Our starting design was a nanobody of 113 residues, and it sat with all three CDR loops and part of its framework against the target, a phage gp6-like head-tail connector protein from an unclassified Aureimonas. Every structure and binding effect you will hear about was computed, and none was measured.

The target sequence: MAPSVADLKAQLTIEHDEDDALLAGKITAATGYMLDYTGRDEIPKGERAASAYREAILLTAAHLYTHRGDGSEIVDIPATARRLVAAYYDWPI

The starting nanobody: DVQLVESGGGLVQPGGSLRLSCAASESILRYLTLAWYRQGPGEQRELVAVIFGNGEIKYADSVKGRFTISRDNAKNMVYLLMSNLRPEDTAVYYCNRLQSGPWGQGTQVTVSS

Modelled complex:
């Protein structure tokens, strides 16, 4: 299951509600990036996969949020997030 | 979402070479897992090559040693360099981020004497 805005706020130690919509947008973007990274349409079934993607999405969303004002159009996915989902390249070759 | 457009197909003699291109609409391409597929006349679509988000590359046995997949992040392009082409490589070639549809128009490669 994808992380909530509350989960991301806890990670970023945000105690106000003023950025909730922005944070939701970063979660959505991070989810797409992690799926694209592994070549998938949806998070794989199973508790282990769900936990790995959830943590990777949190790390990526937090990164996107904290770097939102730097003006860069280059998307950066943290190496720790990429490692968490490395096992899920499930292509039949 | 990332949009992908195939190009570079054509008519080539056996033993010849072609380079196919897959243009991506966004700069996320560096981390995008992308694959080339092909579908010959009356055949099922088959996976040919994949470049993973981490840079790892895999090929189908039928093309190993003859085809090379590569990525140019500055140009948002993924390429398939096809060498020593054979008539059985004749197909419509597609690039895709998914293991199923939707599929683009593809690019026709015809290997004929």
């Amino acid at each position: 299951m994808a992380p909530s805005v509350a989960d991301l706020k806890a990670q970023l130690t945000i105690e106000h509600d003023e950025d909730d919509a922005l944070l939701a947008g970063k979660i959505t973007a991070a989810t797409g990036y992690m799926l694209d990274y592994t070549g998938r349409d949806e998070i794989p079934k199973g508790e282990r996969a769900a936990s790995a993607y959830r943590e990777a999405i949190l790390l990526t969303a937090a990164h996107l949020y904290t770097h939102r004002g730097d003006g860069s159009e280059i998307v950066d996915i943290p190496a720790t997030a990429r490692r968490l989902v490395a096992a899920y390249y499930d292509w039949p070759i | 979402d990332v949009q992908l457009v195939e190009s570079g197909g054509g008519l080539v003699q056996p033993g010849g070479s072609l380079r196919l291109s897959c243009a991506a609409s966004e700069s996320i391409l560096r981390y995008l897992t992308l694959a080339w597929y092909r579908q010959g006349p009356g055949e099922q679509r088959e996976l040919v090559a994949v470049i993973f988000g981490n840079g790892e590359i895999k090929y189908a046995d039928s093309v190993k040693g003859r085809f090379t997949i590569s990525r140019d992040n500055a140009k948002n392009m993924v390429y398939l360099l096809m060498s020593n082409l054979r008539p059985e490589d004749t197909a419509v070639y597609y690039c895709n981020r998914l293991q199923s549809g939707p599929w683009g128009q593809g690019t026709q490669v015809t290997v004929s004497s």

I'll number each chain sequentially, without an antibody scheme. The binder's CDR1 lay against the target helix bearing Asp36 and Tyr37, hydrogen-bonding to their backbone through Thr33. From CDR3, Arg97 formed a salt bridge with that same Asp36. CDR2 and the nearby framework gathered around Trp91, in the loop that ends the target chain.

The first candidate carried Ser27→Asn, Ala35→Gly and Arg97→Leu, and per the model, binding moved downward from the start. Ser27 had hydrogen-bonded to the backbone of target Glu73, framework Ala35 had touched target Trp91, and Arg97 had held target Asp36 and the backbone of Arg40. Afterwards, the binder could not be placed reliably. The lost charge was a plausible cause, though no mutation was isolated.

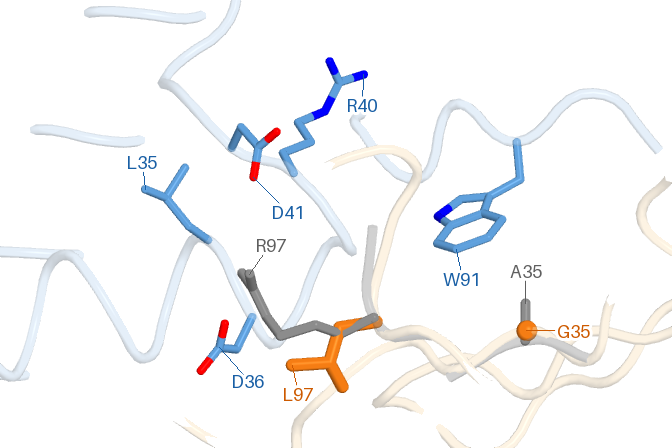
Arg97→Leu and Ala35→Gly laid onto the earlier pose near target Asp36, Arg40 and Trp91, with old side chains gray, new ones orange and target residues blue. Dashes in these pictures mark polar contacts in a single prediction; a bond that most other predictions lack is treated as absent in the text.

Carrying Phe52→Asn, Asn54→Glu and Ser100→Arg, the next candidate was improved in predicted binding over the start. In CDR2, Asn52 still lay against target Tyr89 and Trp91, while position 54 left Tyr89 for a hydrogen bond with target Tyr37 and a salt bridge with Arg82. In CDR3, where serine had only brushed target Asp41, Arg100 paired with Asp36. Target Trp91 also changed partners, from binder Thr33, Ala35 and Tyr37 to Glu56 and Lys58. The new charge pairs may have supplied the gain, and all three mutations went forward as the running best.

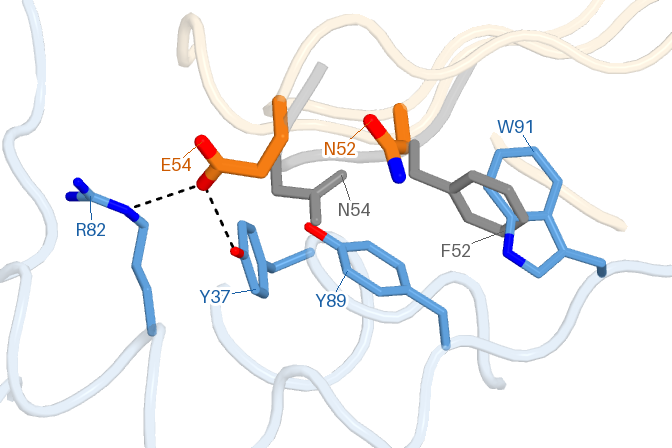
Asn54→Glu and Phe52→Asn, with target Tyr37, Arg82, Tyr89 and Trp91.

For the binder carrying Tyr31→Ala and Leu98→Ile, modelled association was disfavored relative to the running best. Tyr31 in CDR1 had hydrogen-bonded to target Asp76 and rested against Ile77 and Arg82, whereas alanine reached only Ile77. Ile98 in CDR3 kept leucine's contacts with target Gly39 and Pro92. That pointed toward the missing ring, without clearing the isoleucine.

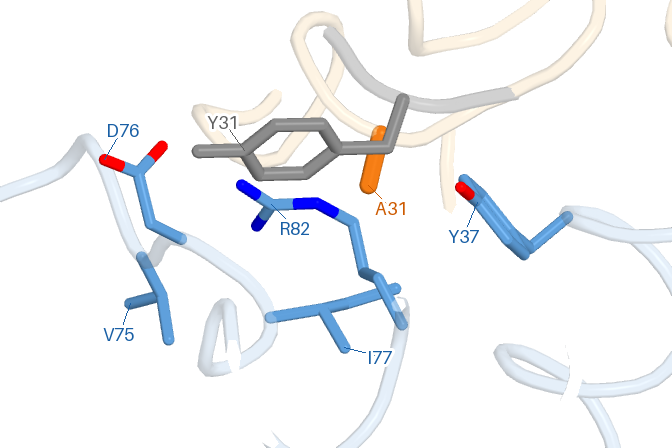
Tyr31→Ala, with target Asp76, Ile77 and Arg82.

Leu32→Val with Gln99→Asn was likely a large improvement, by the prediction. Val32 in CDR1 touched target Asp36, just as leucine had. In CDR3, Gln99 by then had no stable partner, but Asn99 hydrogen-bonded to target Asp90 and the backbone of Gly39. The shorter amide may have fitted better between these loop residues, although valine could have contributed too. Both joined the running best.

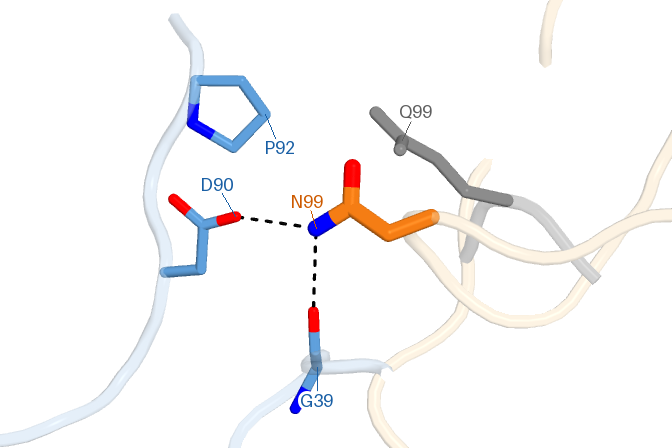
Gln99→Asn, with target Gly39, Asp90 and Pro92.

Glu56→Tyr, when placed in the running best, left computed binding about where it was. Either side chain at this CDR2 position leaned on target Trp91, so an aromatic ring apparently added little. Glutamate stayed.

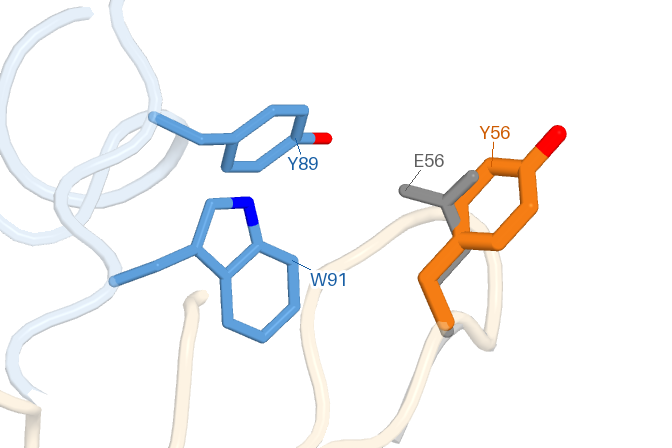
Glu56→Tyr, with target Tyr89 and Trp91.

The binder was then altered by Thr33→Ser, and its predicted grip was greatly loosened. Thr33 had made a backbone-to-backbone hydrogen bond with target Asp36, bonded to the backbone of Tyr37 and nestled against Gly39. Serine only grazed target Asp36, Tyr37 and Tyr89. Notice that serine keeps the hydroxyl and lacks just a methyl group. That methyl may have supplied the packing and restraint that kept the bonds aligned.

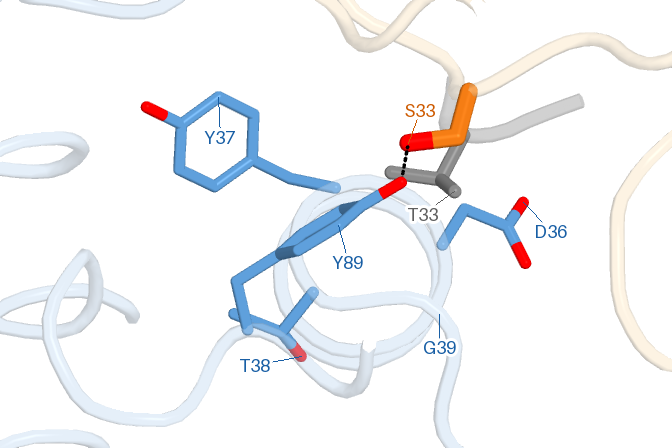
Thr33→Ser, with target Asp36, Tyr37, Gly39 and Tyr89.

After Arg97→Tyr, per the model, binding moved sharply downward from the running best. Arginine had lain against target Asp36 in a salt bridge, and tyrosine scarcely reached it. A neutral ring was presumably a poor substitute for a flexible, positive side chain beside that carboxylate.

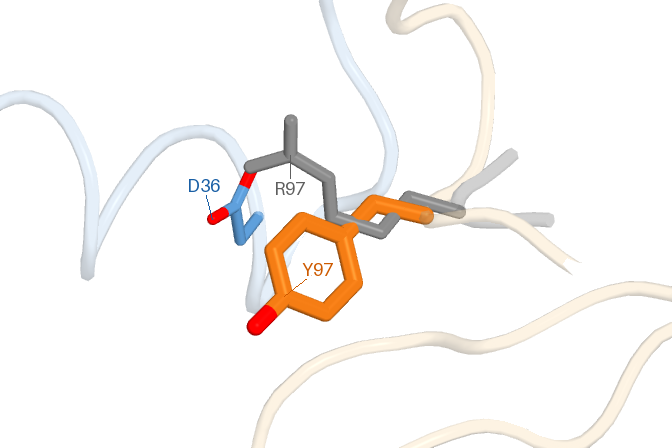
Arg97→Tyr, with target Asp36.

Carrying Glu54→His, the binder was heavily impaired in predicted binding. Histidine kept the hydrogen bond to target Tyr37 and added one to Tyr89, shifting its packing there, but the salt bridge with Arg82 was gone. The extra hydrogen bond seemingly could not repay the lost charge pair.

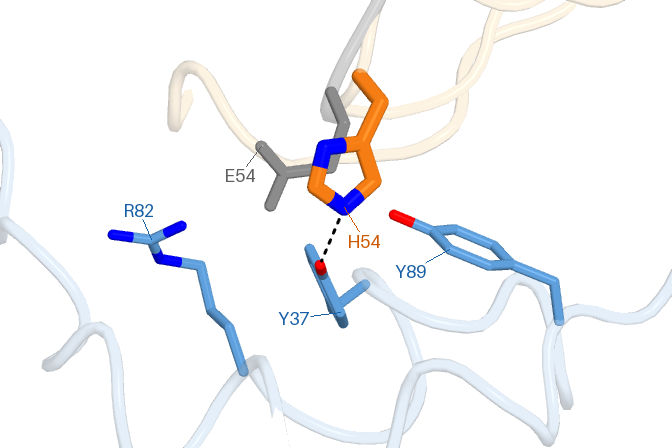
Glu54→His, with target Tyr37, Arg82 and Tyr89.

With Ser27→Asp, Asn52→Asp and Arg97→Leu, computed association was strongly disfavored relative to the running best. Ser27 had been skimming target Glu73 and Val75, Asn52 had met Tyr89 and Trp91, and Arg97 had paired with Asp36. No trustworthy arrangement emerged for this candidate. Adding two acids while removing a base may have suited this largely acidic surface poorly.

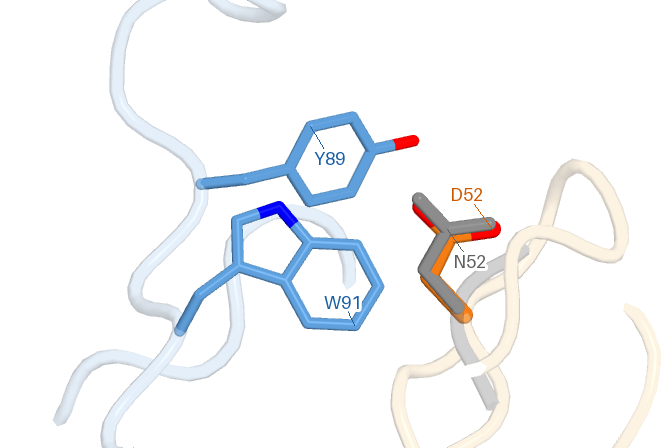
Asn52→Asp laid onto the earlier pose, with target Tyr89 and Trp91.

Thr33→His was likely a major setback, according to the model. Threonine's bonds to the backbone of target Asp36 and Tyr37 gave way to a complex too uncertain to read. Since the smaller serine had also fared badly, this spot seemed to need threonine's particular size and branching.

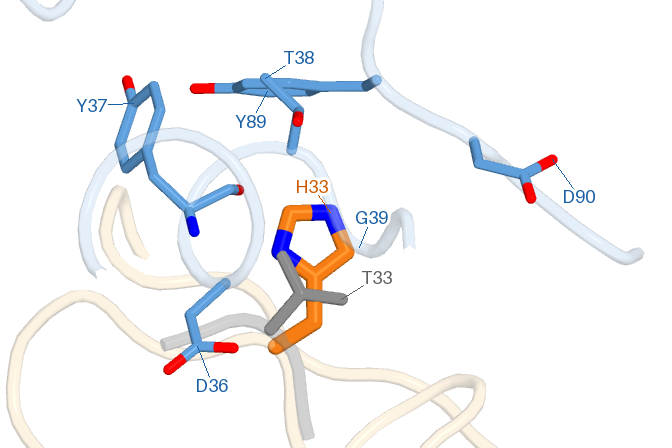
Thr33→His, with target Asp36, Tyr37, Thr38 and Gly39.

Leu98→Val, placed in the running best, shifted predicted binding very unfavorably. Leucine by now spanned target Gly39, Asp90 and Pro92, and valine lost Asp90. New contacts elsewhere, binder Ser27 with target Ile74 and binder Val50 with target Pro92, did not compensate. Valine was probably too short to fill the space.

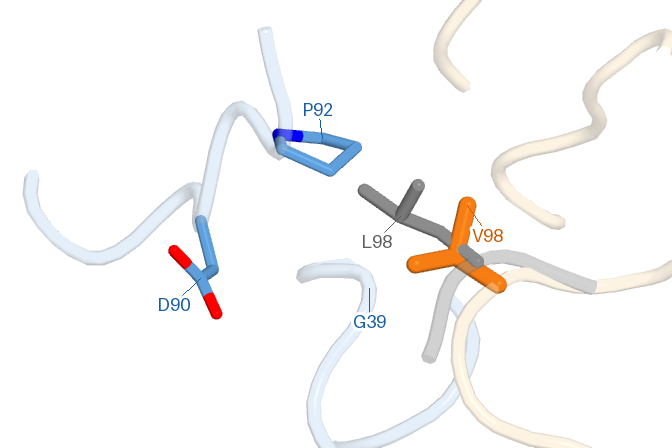
Leu98→Val, with target Gly39, Asp90 and Pro92.

Next the binder was altered by Asn99→Arg, and its modelled grip was loosened. Like asparagine, arginine hydrogen-bonded to target Gly39 and Asp90, and it even added packing and a salt bridge with Asp90. The contacts did not explain this result.

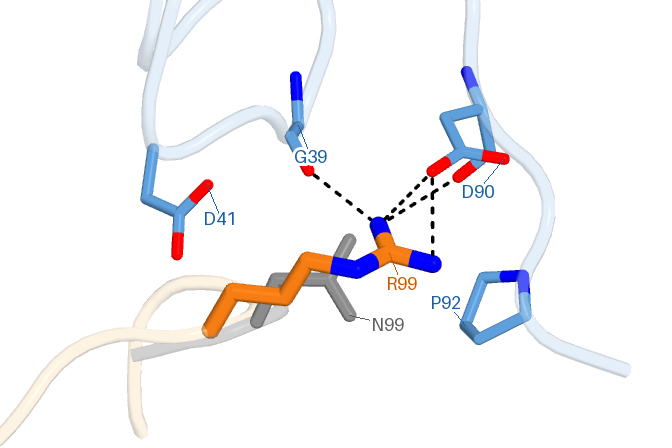
Asn99→Arg, with target Gly39, Asp41, Asp90 and Pro92.

After Glu54→Asp and Leu98→Gly, computed binding fell far below the running best. Asp54 retained the links to target Tyr37 and Arg82 and gained a hydrogen bond to Tyr89. Gly98, however, kept only a faint touch on target Pro92. Binder Thr33 also lost its backbone bond with target Asp36, and binder Asn99 its bond to target Gly39. Removing leucine may have unsettled that whole patch, though the shorter acid could have shared the blame.

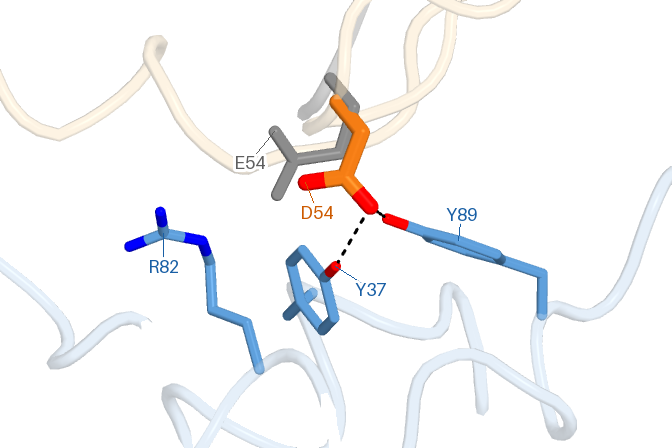
Glu54→Asp, with target Tyr37, Arg82 and Tyr89.

Carrying Ile28→Ser, the binder was improved in predicted binding and became the running best. Isoleucine in CDR1 had rested on target Tyr33 and Val75, while serine made only glancing contact with Val75. Less contact hardly accounted for a gain, though a small polar residue may have let the loop settle more comfortably.

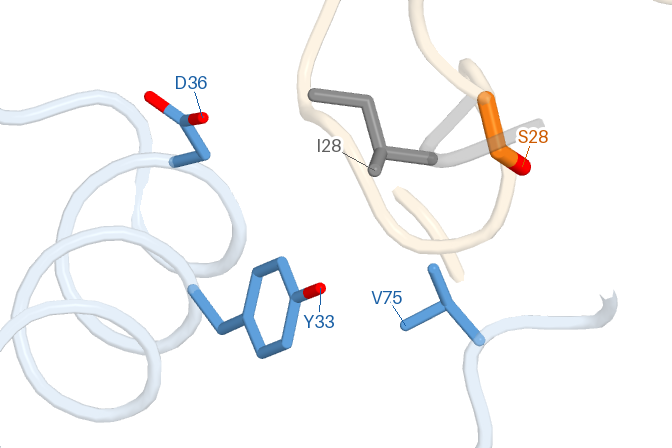
Ile28→Ser, with target Tyr33, Asp36 and Val75.

For the binder carrying Glu56→Asn and Leu98→Phe, modelled association was strongly disfavored relative to that running best. Asn56 still touched target Trp91, and Phe98 still met target Gly39, Asp90 and Pro92, so the contacts offered no explanation. Because position 56 had tolerated tyrosine and position 98 had proved sensitive, the bulky phenylalanine was the likelier cause.

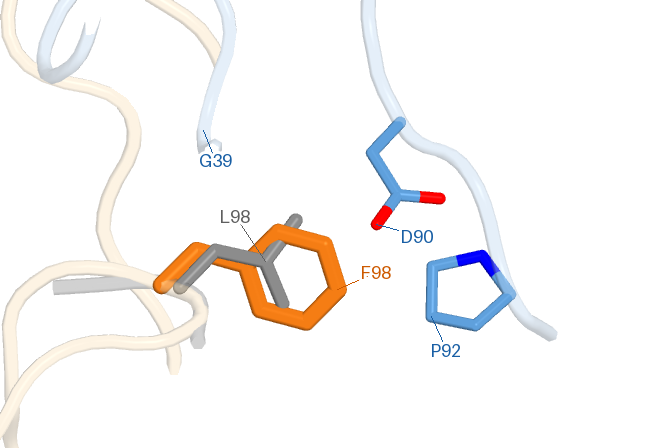
Leu98→Phe, with target Gly39, Asp90 and Pro92.

Val50→Trp with Arg100→His was predicted to be a large setback. In CDR2, valine had lain against target Trp91 and Ile93, and tryptophan traded Ile93 for Pro92. Meanwhile, binder Asn52 lost target Trp91 and binder Lys58 lost target Ile93. His100 gave up arginine's salt bridge with target Asp36 and its contact with Asp41. Crowding, lost charge or both could have been responsible.

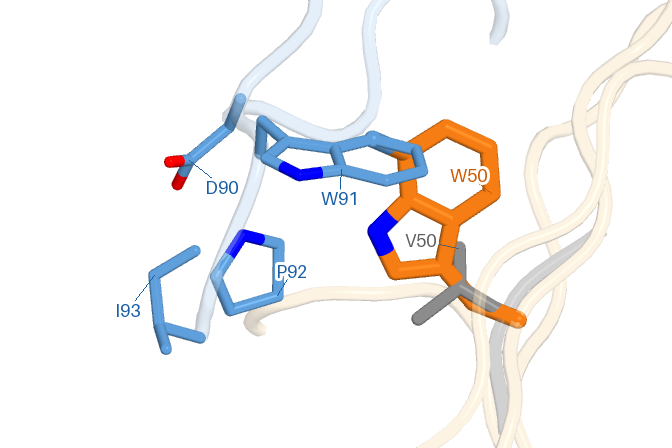
Val50→Trp, with target Trp91, Pro92 and Ile93.

So the best design overall carried Ile28→Ser, Leu32→Val, Phe52→Asn, Asn54→Glu, Gln99→Asn and Ser100→Arg. It was predicted to bind far better than the start, and its interface was modelled with confidence.

Its sequence: DVQLVESGGGLVQPGGSLRLSCAASESSLRYVTLAWYRQGPGEQRELVAVINGEGEIKYADSVKGRFTISRDNAKNMVYLLMSNLRPEDTAVYYCNRLNRGPWGQGTQVTVSS

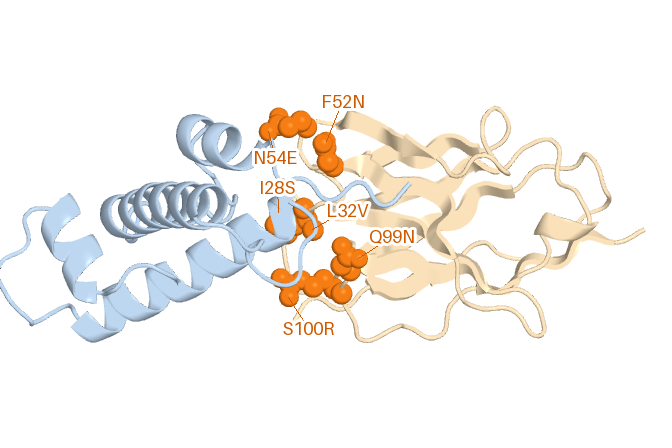
The whole final complex, with the target pale blue, the binder pale orange and side chains that differ from the start as orange spheres.

What, then, did this target want from a binder? The predictions favored matched charges: arginines at binder positions 97 and 100 facing target Asp36, and glutamate at 54 facing target Arg82 and Tyr37. Single mutations supported 97 and 54, while 100 changed only in company. They also favored a close fit around target Gly39, with threonine at binder position 33 bonding to the helix backbone, leucine at 98 reaching target Asp90 and Pro92, and a short amide at 99. Less directly, they supported tyrosine at binder position 31 and a compact hydrophobic residue at 50 against target Trp91 and Ile93. Binder position 28 did better with serine than isoleucine, and 56 accepted glutamate or tyrosine.

The predictions argued against neutralizing those salt bridges, against shrinking or enlarging the binder's Thr33 or Leu98, and against trusting a larger side chain simply because it made more contacts.